# Mutations in a minibinder against an Oceanibaculum SpoIIAA-like protein

The target is a SpoIIAA-like protein from Oceanibaculum.

Target sequence: MTGRDDDASDRAQARQANDNRSSEIIVSGSADNRVTLSVTGDLLFITVENEAGLSDVRACLQEALSRGMVRTNMLTLVDATRFHGIVEWEVLYDIVKLAPWGSAPPPESRVAYVARDGFFFQLVKIAASIFPRANHRLFTDRLEALDWLREAQLSA

Starting binder sequence: MTKEEIKEYLRRMKKSLERFLKIVERIIEDLIENGSSPEDEEALEMHLNARKNILIQLKIIDERLRQ

Predicted starting complex, target first:
């Protein structure tokens, strides 16, 4: 149960981790400054890396919509833990029109943001002002964010 | 990130927010002068709230730049 068995087990675990529980993945941006979008079940996942911005989020959402991957009122996790770019605030108005949670009716639409620390709290409040019909919340723990999103699924 | 890298990031964020603040303030002015519908009133409240939160974030950034 040591090094060589662990290598075989690691390969088996890597195949299980790559098993298609997740649906299609959409990527926009460069190798270093990238947005990744995926859908697993009823959850929408958006990861923003380094200096990627809202233009790449918009591109991923446009592609997801054209493929029929996203619906209105999807529960969304935005992973911004590696984000250190600048928010393109004016692009946010375009995203409101596209987003499955932008014009959605009342409060079961939830957007969880995961960031390294609470400095980003006011940035989320600014974004929430433009998306008033979804519930926006910042977390520093991905599991707490997922629990919050799953709470809405159970209440539906 | 070094202390100086953090400050440069904060300065970039400040410029971006100041630019957005100008956009939001122009939208508010237009809604006050020309808005008449219930949708216009909702949009005004949304943008007044955005302005408030932008101003709060700018104060936080200024405080951190002084450190």
């Amino acid at each position: 149960m040591t090094g060589r068995d662990d290598d075989a087990s690691d390969r088996a675990q890597a195949r299980q981790a790559n098993d298609n529980r997740s649906s299609e993945i959409i990527v926009s941006g460069s190798a270093d400054n990238r947005v990744t979008l995926s859908v697993t079940g009823d959850l929408l996942f958006i990861t923003v890396e380094n200096e990627a911005g809202l233009s790449d989020v918009r591109a991923c959402l446009q592609e997801a919509l054209s493929r029929g991957m996203v619906r209105t009122n999807m529960l969304t996790l935005v992973d911004a833990t590696r984000f250190h770019g600048i928010v393109e605030w004016e692009v946010l108005y375009d995203i409101v029109k596209l987003a499955p949670w932008g014009s959605a009716p009342p409060p079961e639409s939830r957007v969880a943001y995961v960031a390294r620390d609470g400095f980003f709290f006011q940035l989320v409040k600014i974004a929430a002002s433009i998306f008033p019909r979804a519930n926006h919340r910042l977390f520093t723990d991905r599991l707490e964010a997922l629990d919050w999103l799953r709470e809405a699924q159970l209440s539906a | 990130m070094t202390k100086e890298e953090i400050k440069e990031y904060l300065r970039r964020m400040k410029k971006s927010l100041e630019r957005f603040l100008k956009i939001v303030e122009r939208i508010i002015e237009d809604l006050i002068e020309n808005g008449s519908s219930p949708e216009d009133e909702e949009a005004l409240e949304m943008h007044l709230n955005a302005r408030k939160n932008i101003l709060i974030q700018l104060k936080i950034i200024d405080e951190r730049l002084r450190q």

All structures and all effects on binding described here are computed, not measured.

## 1. Y9Q

With Y9Q, the candidate is expected to be a weaker binder than the starting design. In helix 1 of the binder, Y9 lies against the target loop formed by H84, G85 and I86 and hydrogen bonds to the G85 backbone. Glutamine only grazes H84, and several helix 2 contacts also disappear. The broad ring and its hydroxyl probably fit this loop better than a flexible amide does. The starting design remains the parent.

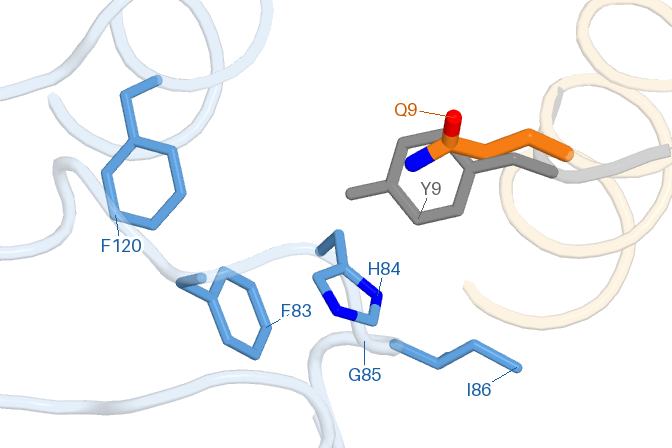
Y9Q beside target H84, G85 and I86, with the old side chain in gray, the new one in orange and target residues in blue. In every panel, a dashed line is a polar contact in that particular model; the text goes by what most predictions agree on, which may be fewer bonds.

## 2. S16R

S16R, also in helix 1, gives a candidate that is expected to bind more strongly than the parent. Serine hydrogen bonds to the backbone of target V87, whereas arginine rests against target I86 and forms a salt bridge with E90. Binder R12 loses its salt bridge to target E51, but binder I27 and H47 gain packing against target Y93. Arginine plausibly suits the site because it offers both a long aliphatic stem and a positive tip. This candidate becomes the parent.

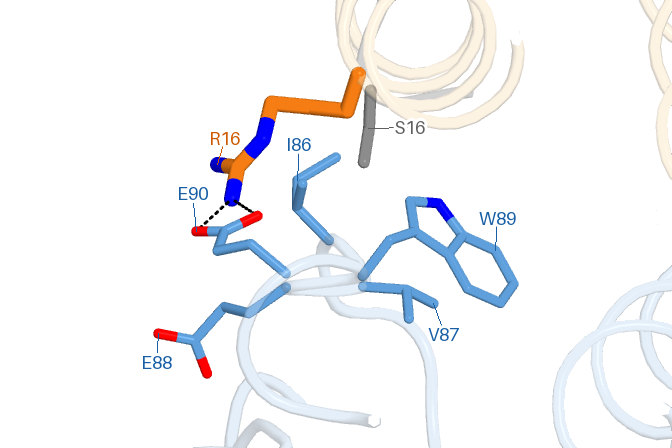
S16R with target residues I86 through E90.

## 3. N53Q

The N53Q candidate is expected to be a much weaker binder. In helix 2, N53 touches target I126 and hydrogen bonds to S129. Glutamine keeps the I126 contact and reaches target K125, but the hydrogen bond is gone, and binder F20 loses contact with I126. The extra methylene probably puts the amide out of register with S129 and disturbs nearby packing. N53 is retained.

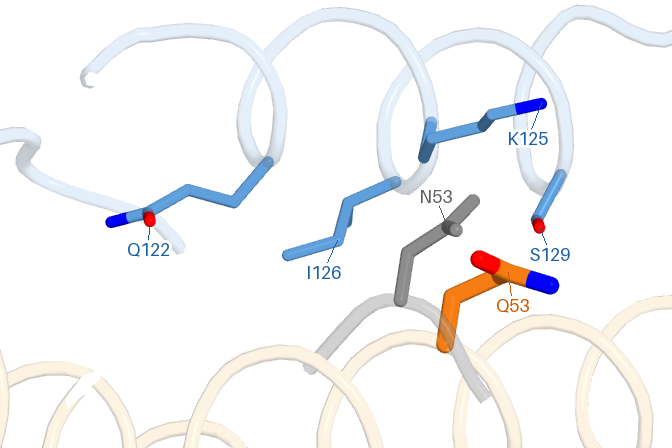
N53Q with target Q122, K125, I126 and S129.

## 4. Y9L+R64K

Combining Y9L and R64K is expected to produce a weaker binder than the parent. Leucine keeps only the contact with target I86, giving up the tyrosine's packing and backbone hydrogen bonds at H84 and G85. At the end of helix 2, lysine touches target F119 just as arginine does. The lost loop contacts echo Y9Q, although the two mutations cannot be judged separately here. Neither is kept.

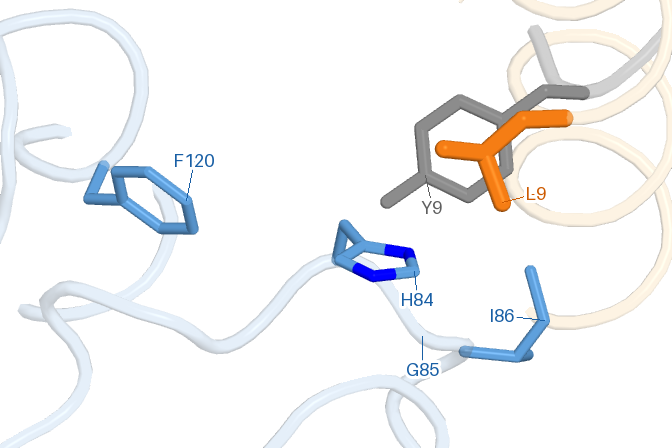
Y9L with target H84, G85, I86 and F120.

## 5. Q57F

A stronger binder is expected from Q57F. Position 57 in helix 2 faces the target helix bearing F119, Q122, L123 and I126. Phenylalanine contacts all four, as glutamine does, but gives up a hydrogen bond to the F119 backbone, while binder I60 gains a contact with target Q122. Because this patch is mostly hydrophobic, covering it with a nonpolar side chain appears to be worth more than the hydrogen bond. The parent now carries S16R+Q57F.

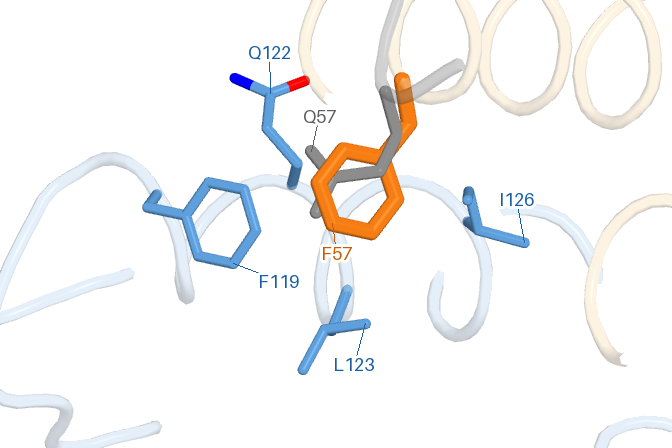
Q57F with target F119, Q122, L123 and I126.

## 6. N49H

N49H leaves predicted binding essentially unchanged. The asparagine in helix 2 hydrogen bonds to target S129, while histidine makes only marginal contact with it. This bond therefore seems dispensable, perhaps because binder N53 also engages S129. The parent keeps N49.

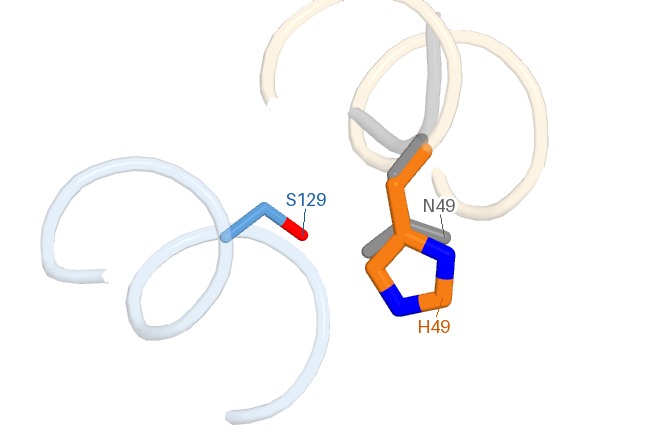
N49H next to target S129.

## 7. F20T

Introducing F20T is expected to make a far weaker binder. From helix 1, F20 contacts target W89, Y93 and I126, bridging two target helices. With threonine, the complex cannot be modelled reliably, so no new contacts can be assigned. A small polar side chain probably leaves unfilled the hydrophobic space that an aromatic ring occupies. The mutation is discarded.

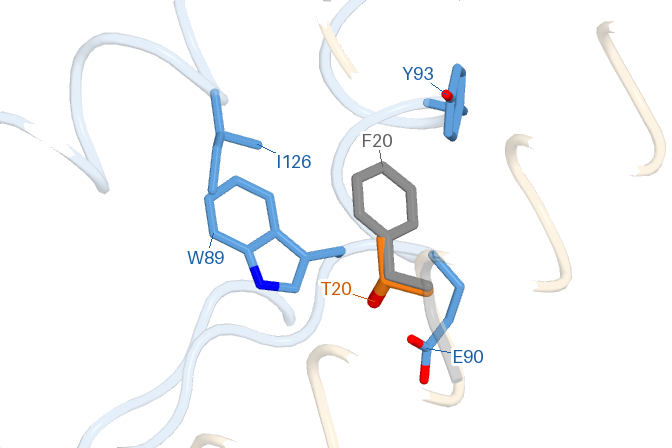
F20T with target W89, E90, Y93 and I126.

## 8. F57Y

Relative to the parent, F57Y is expected to be a weaker binder. Tyrosine keeps the contacts with target F119, Q122, L123 and I126 and adds a hydrogen bond to the F119 backbone. Binder N53 and I56 gain contacts too, but binder F20 separates from target I126, and binder I27 from target Y93. Accommodating a hydroxyl in this largely nonpolar site may cost more than its hydrogen bond returns. F57 stays.

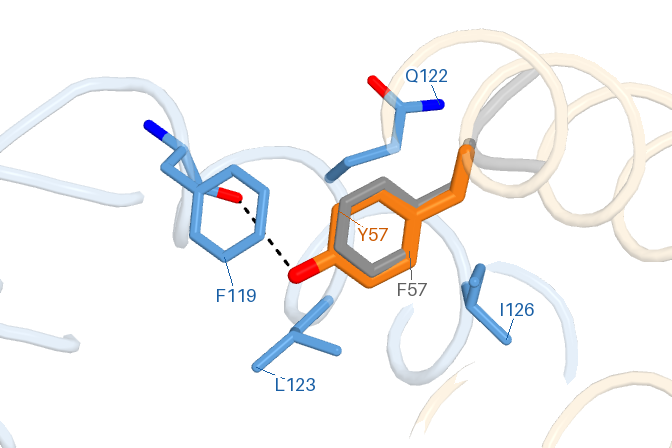
F57Y with target F119, Q122, L123 and I126.

## 9. F57N

F57N yields a candidate that is expected to be a much weaker binder. Asparagine hydrogen bonds to the backbone of target Q122 and still touches Q122 and I126, but it no longer reaches F119 or L123. Binder F20 also shifts, trading target I126 for E90 and I130. A short polar residue probably leaves too much of the hydrophobic patch uncovered. The parent is unchanged.

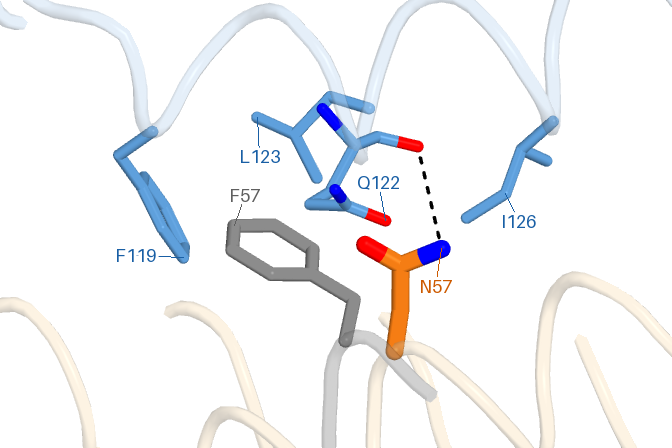
F57N with target F119, Q122, L123 and I126.

## 10. F20Y+F57M

Together, F20Y and F57M are expected to make a stronger binder. Each preserves its predecessor's contacts: Y20 with target W89, Y93 and I126, and M57 with target F119, Q122, L123 and I126. Binder N53 gains a backbone hydrogen bond to target Q122 and a contact with K125, and binder I56 now meets Q122.

Flexible methionine may let helix 2 settle more closely while tyrosine maintains the aromatic bridge. However, the same added contacts appear with F57Y, so they do not explain the gain by themselves, and neither mutation can be credited alone. The new parent carries S16R+F20Y+Q57M relative to the start.

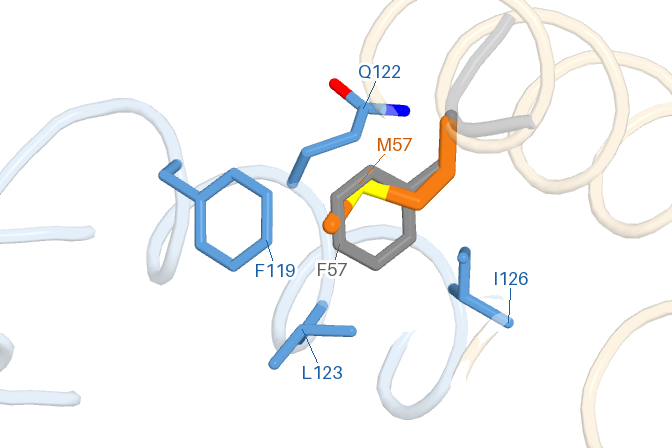
F57M with target F119, Q122, L123 and I126.

## 11. M13F

The expectation for M13F is a far weaker binder. M13 extends from helix 1 to target F119 and L123, and its replacement leaves no dependable model of the complex. Although both residues are hydrophobic, a rigid ring may be too bulky for a space that methionine can bend into. M13 is retained.

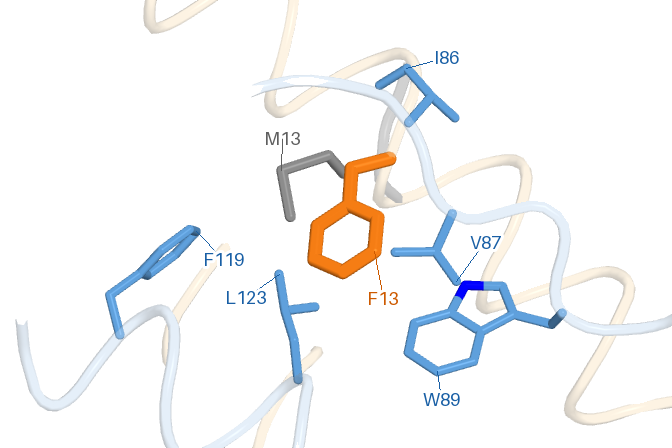
M13F, laid onto the parent's pose, with target I86, V87, W89, F119 and L123.

## 12. I61S+R64K

I61S+R64K, a pair in helix 2, is expected to be a much weaker binder than the parent. I61 only brushes target F119, and serine has no persistent target contact, while K64 preserves the arginine's contact with F119. Elsewhere, hydrogen bonds are lost from binder Y9 to target H84 and from binder N49 to target S129.

The small local change hardly explains so large a drop. I61 may help hold the binder's helices together, but R64K also appears in candidate 4 and its share is unresolved. Both mutations are dropped.

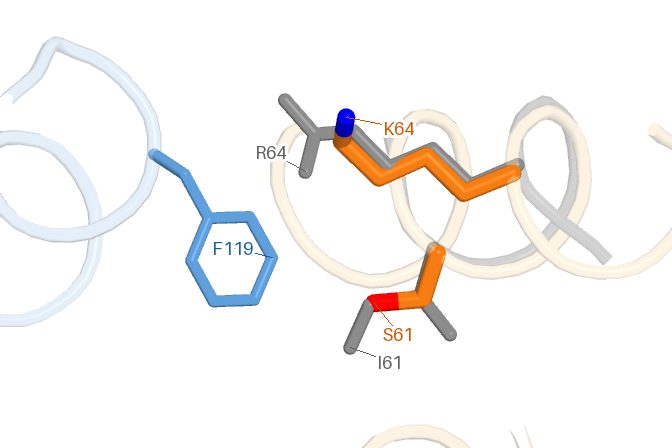
I61S and R64K near target F119.

## 13. N53G+I54L

With N53G+I54L, the candidate is expected to be a far weaker binder. In the parent, N53 hydrogen bonds to target Q122 and S129 and lies against K125 and I126, and I54 also touches I126. The position of the mutated binder on the target is too uncertain to describe. Glycine removes the amide side chain and tends to destabilize helices, which could account for the result, though I54L may contribute. The parent stands.

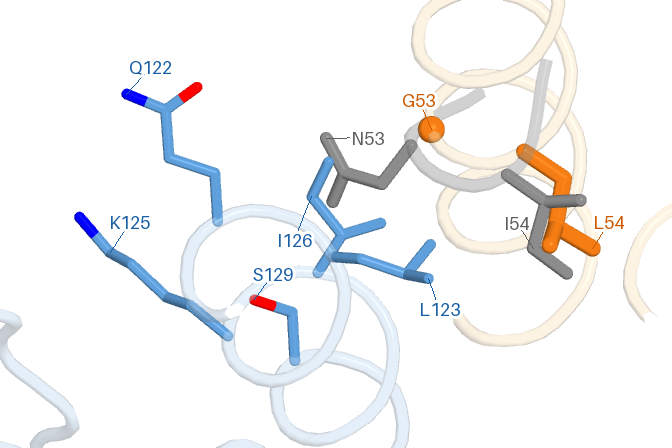
N53G and I54L with target Q122, L123, K125, I126 and S129.

## 14. I27L

The I27L candidate is expected to bind about as well as the parent. Either side chain reaches from helix 1 to target Y93, suggesting that this contact tolerates a change in branching. The hydrogen bond from binder N49 to target S129 disappears, again at little apparent cost. I27 is kept.

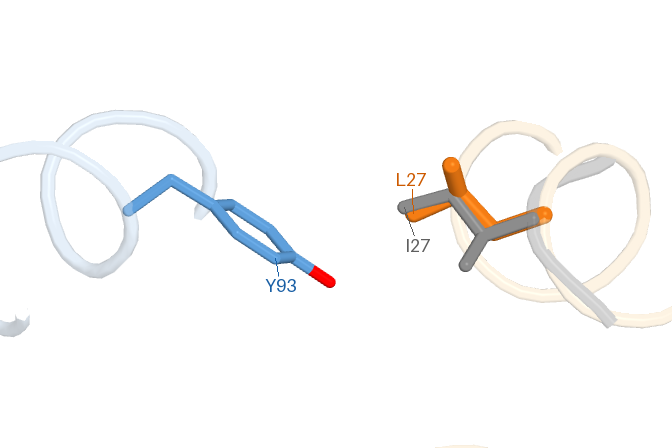
I27L next to target Y93.

## 15. V24L

V24L is expected to result in a weaker binder. Both valine and leucine at this helix 1 position make only glancing contact with target Y93, and the one reported change is that binder I60 loses target Q122. The local contacts do not explain the outcome, though the larger residue might alter packing between the binder's helices. V24 remains.

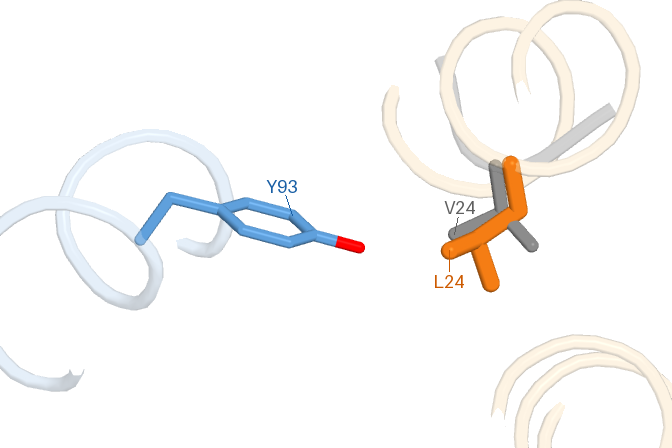
V24L near target Y93.

## 16. R12K+M57I

A much weaker binder is expected when R12K is paired with M57I. In helix 1, lysine keeps the arginine's contact with target I86. I57 still touches target F119, Q122 and L123 but misses I126, and binder N53 and I56 lose their interactions with Q122. A new hydrogen bond from binder Y20 to target Y93 does not compensate. The shorter, β-branched isoleucine may be unable to span the patch, although an effect of R12K is not excluded. Neither mutation is adopted.

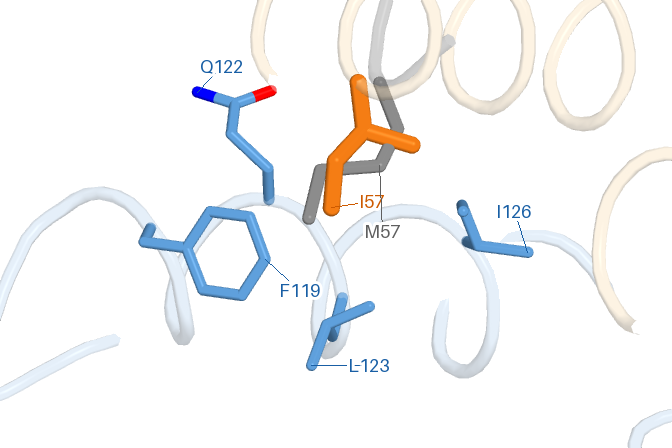
M57I with target F119, Q122, L123 and I126.

## 17. I60M

No appreciable change in binding is expected from I60M. Like isoleucine, methionine at this helix 2 position contacts target F119 and Q122. Binder N53 adds a hydrogen bond to Q122 and binder I61 a contact with F119, without evident benefit. The site seems to accept either nonpolar residue, and the parent is retained.

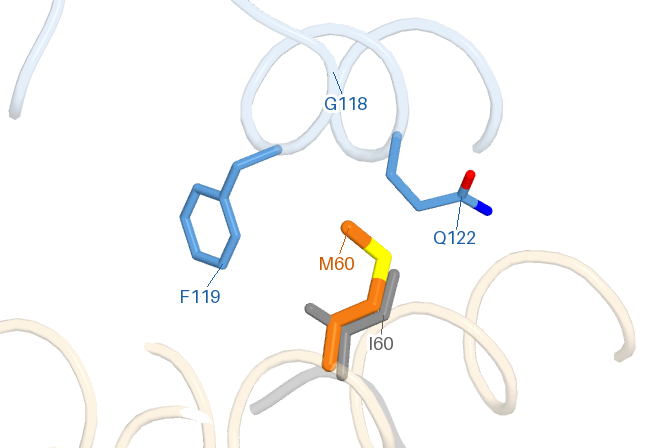
I60M with target G118, F119 and Q122.

## The best design and what the target favors

The best design is candidate 10, which differs from the start by S16R+F20Y+Q57M. Its interface is modelled with confidence, and it is expected to be a far stronger binder than the starting design.

Final binder sequence: MTKEEIKEYLRRMKKRLERYLKIVERIIEDLIENGSSPEDEEALEMHLNARKNILIMLKIIDERLRQ

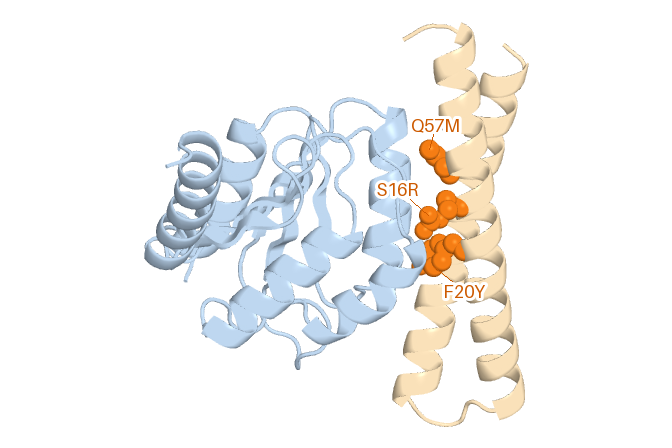
The whole final complex, with the target in pale blue, the binder in pale orange and the side chains that differ from the start as orange spheres.

The predictions favor a binder that covers the hydrophobic surface formed by target W89, Y93, F119, L123 and I126. This calls for an aromatic ring at binder position 20, methionine at 13, and a nonpolar side chain with enough reach at 57. Phenylalanine serves at 57, and methionine paired with Y20 is the best combination tried.

Around that core, the predictions favor specific polar interactions: binder Y9 at the backbone of target H84 and G85, R16 across target I86 to E90, and N53 at target S129. Binder positions 27, 49 and 60 accept the substitutions tried, with no predicted gain.

The changes to avoid are a small polar residue at 20, a polar one at 57, a bulky ring at 13, a longer amide at 53, leucine at 24 and loss of the tyrosine at 9. The pairs I61S+R64K, N53G+I54L and R12K+M57I are also strongly disfavored, without a single mutation being implicated. Near the hydrophobic core, the predictions favor a close nonpolar fit over additional hydrogen bonds.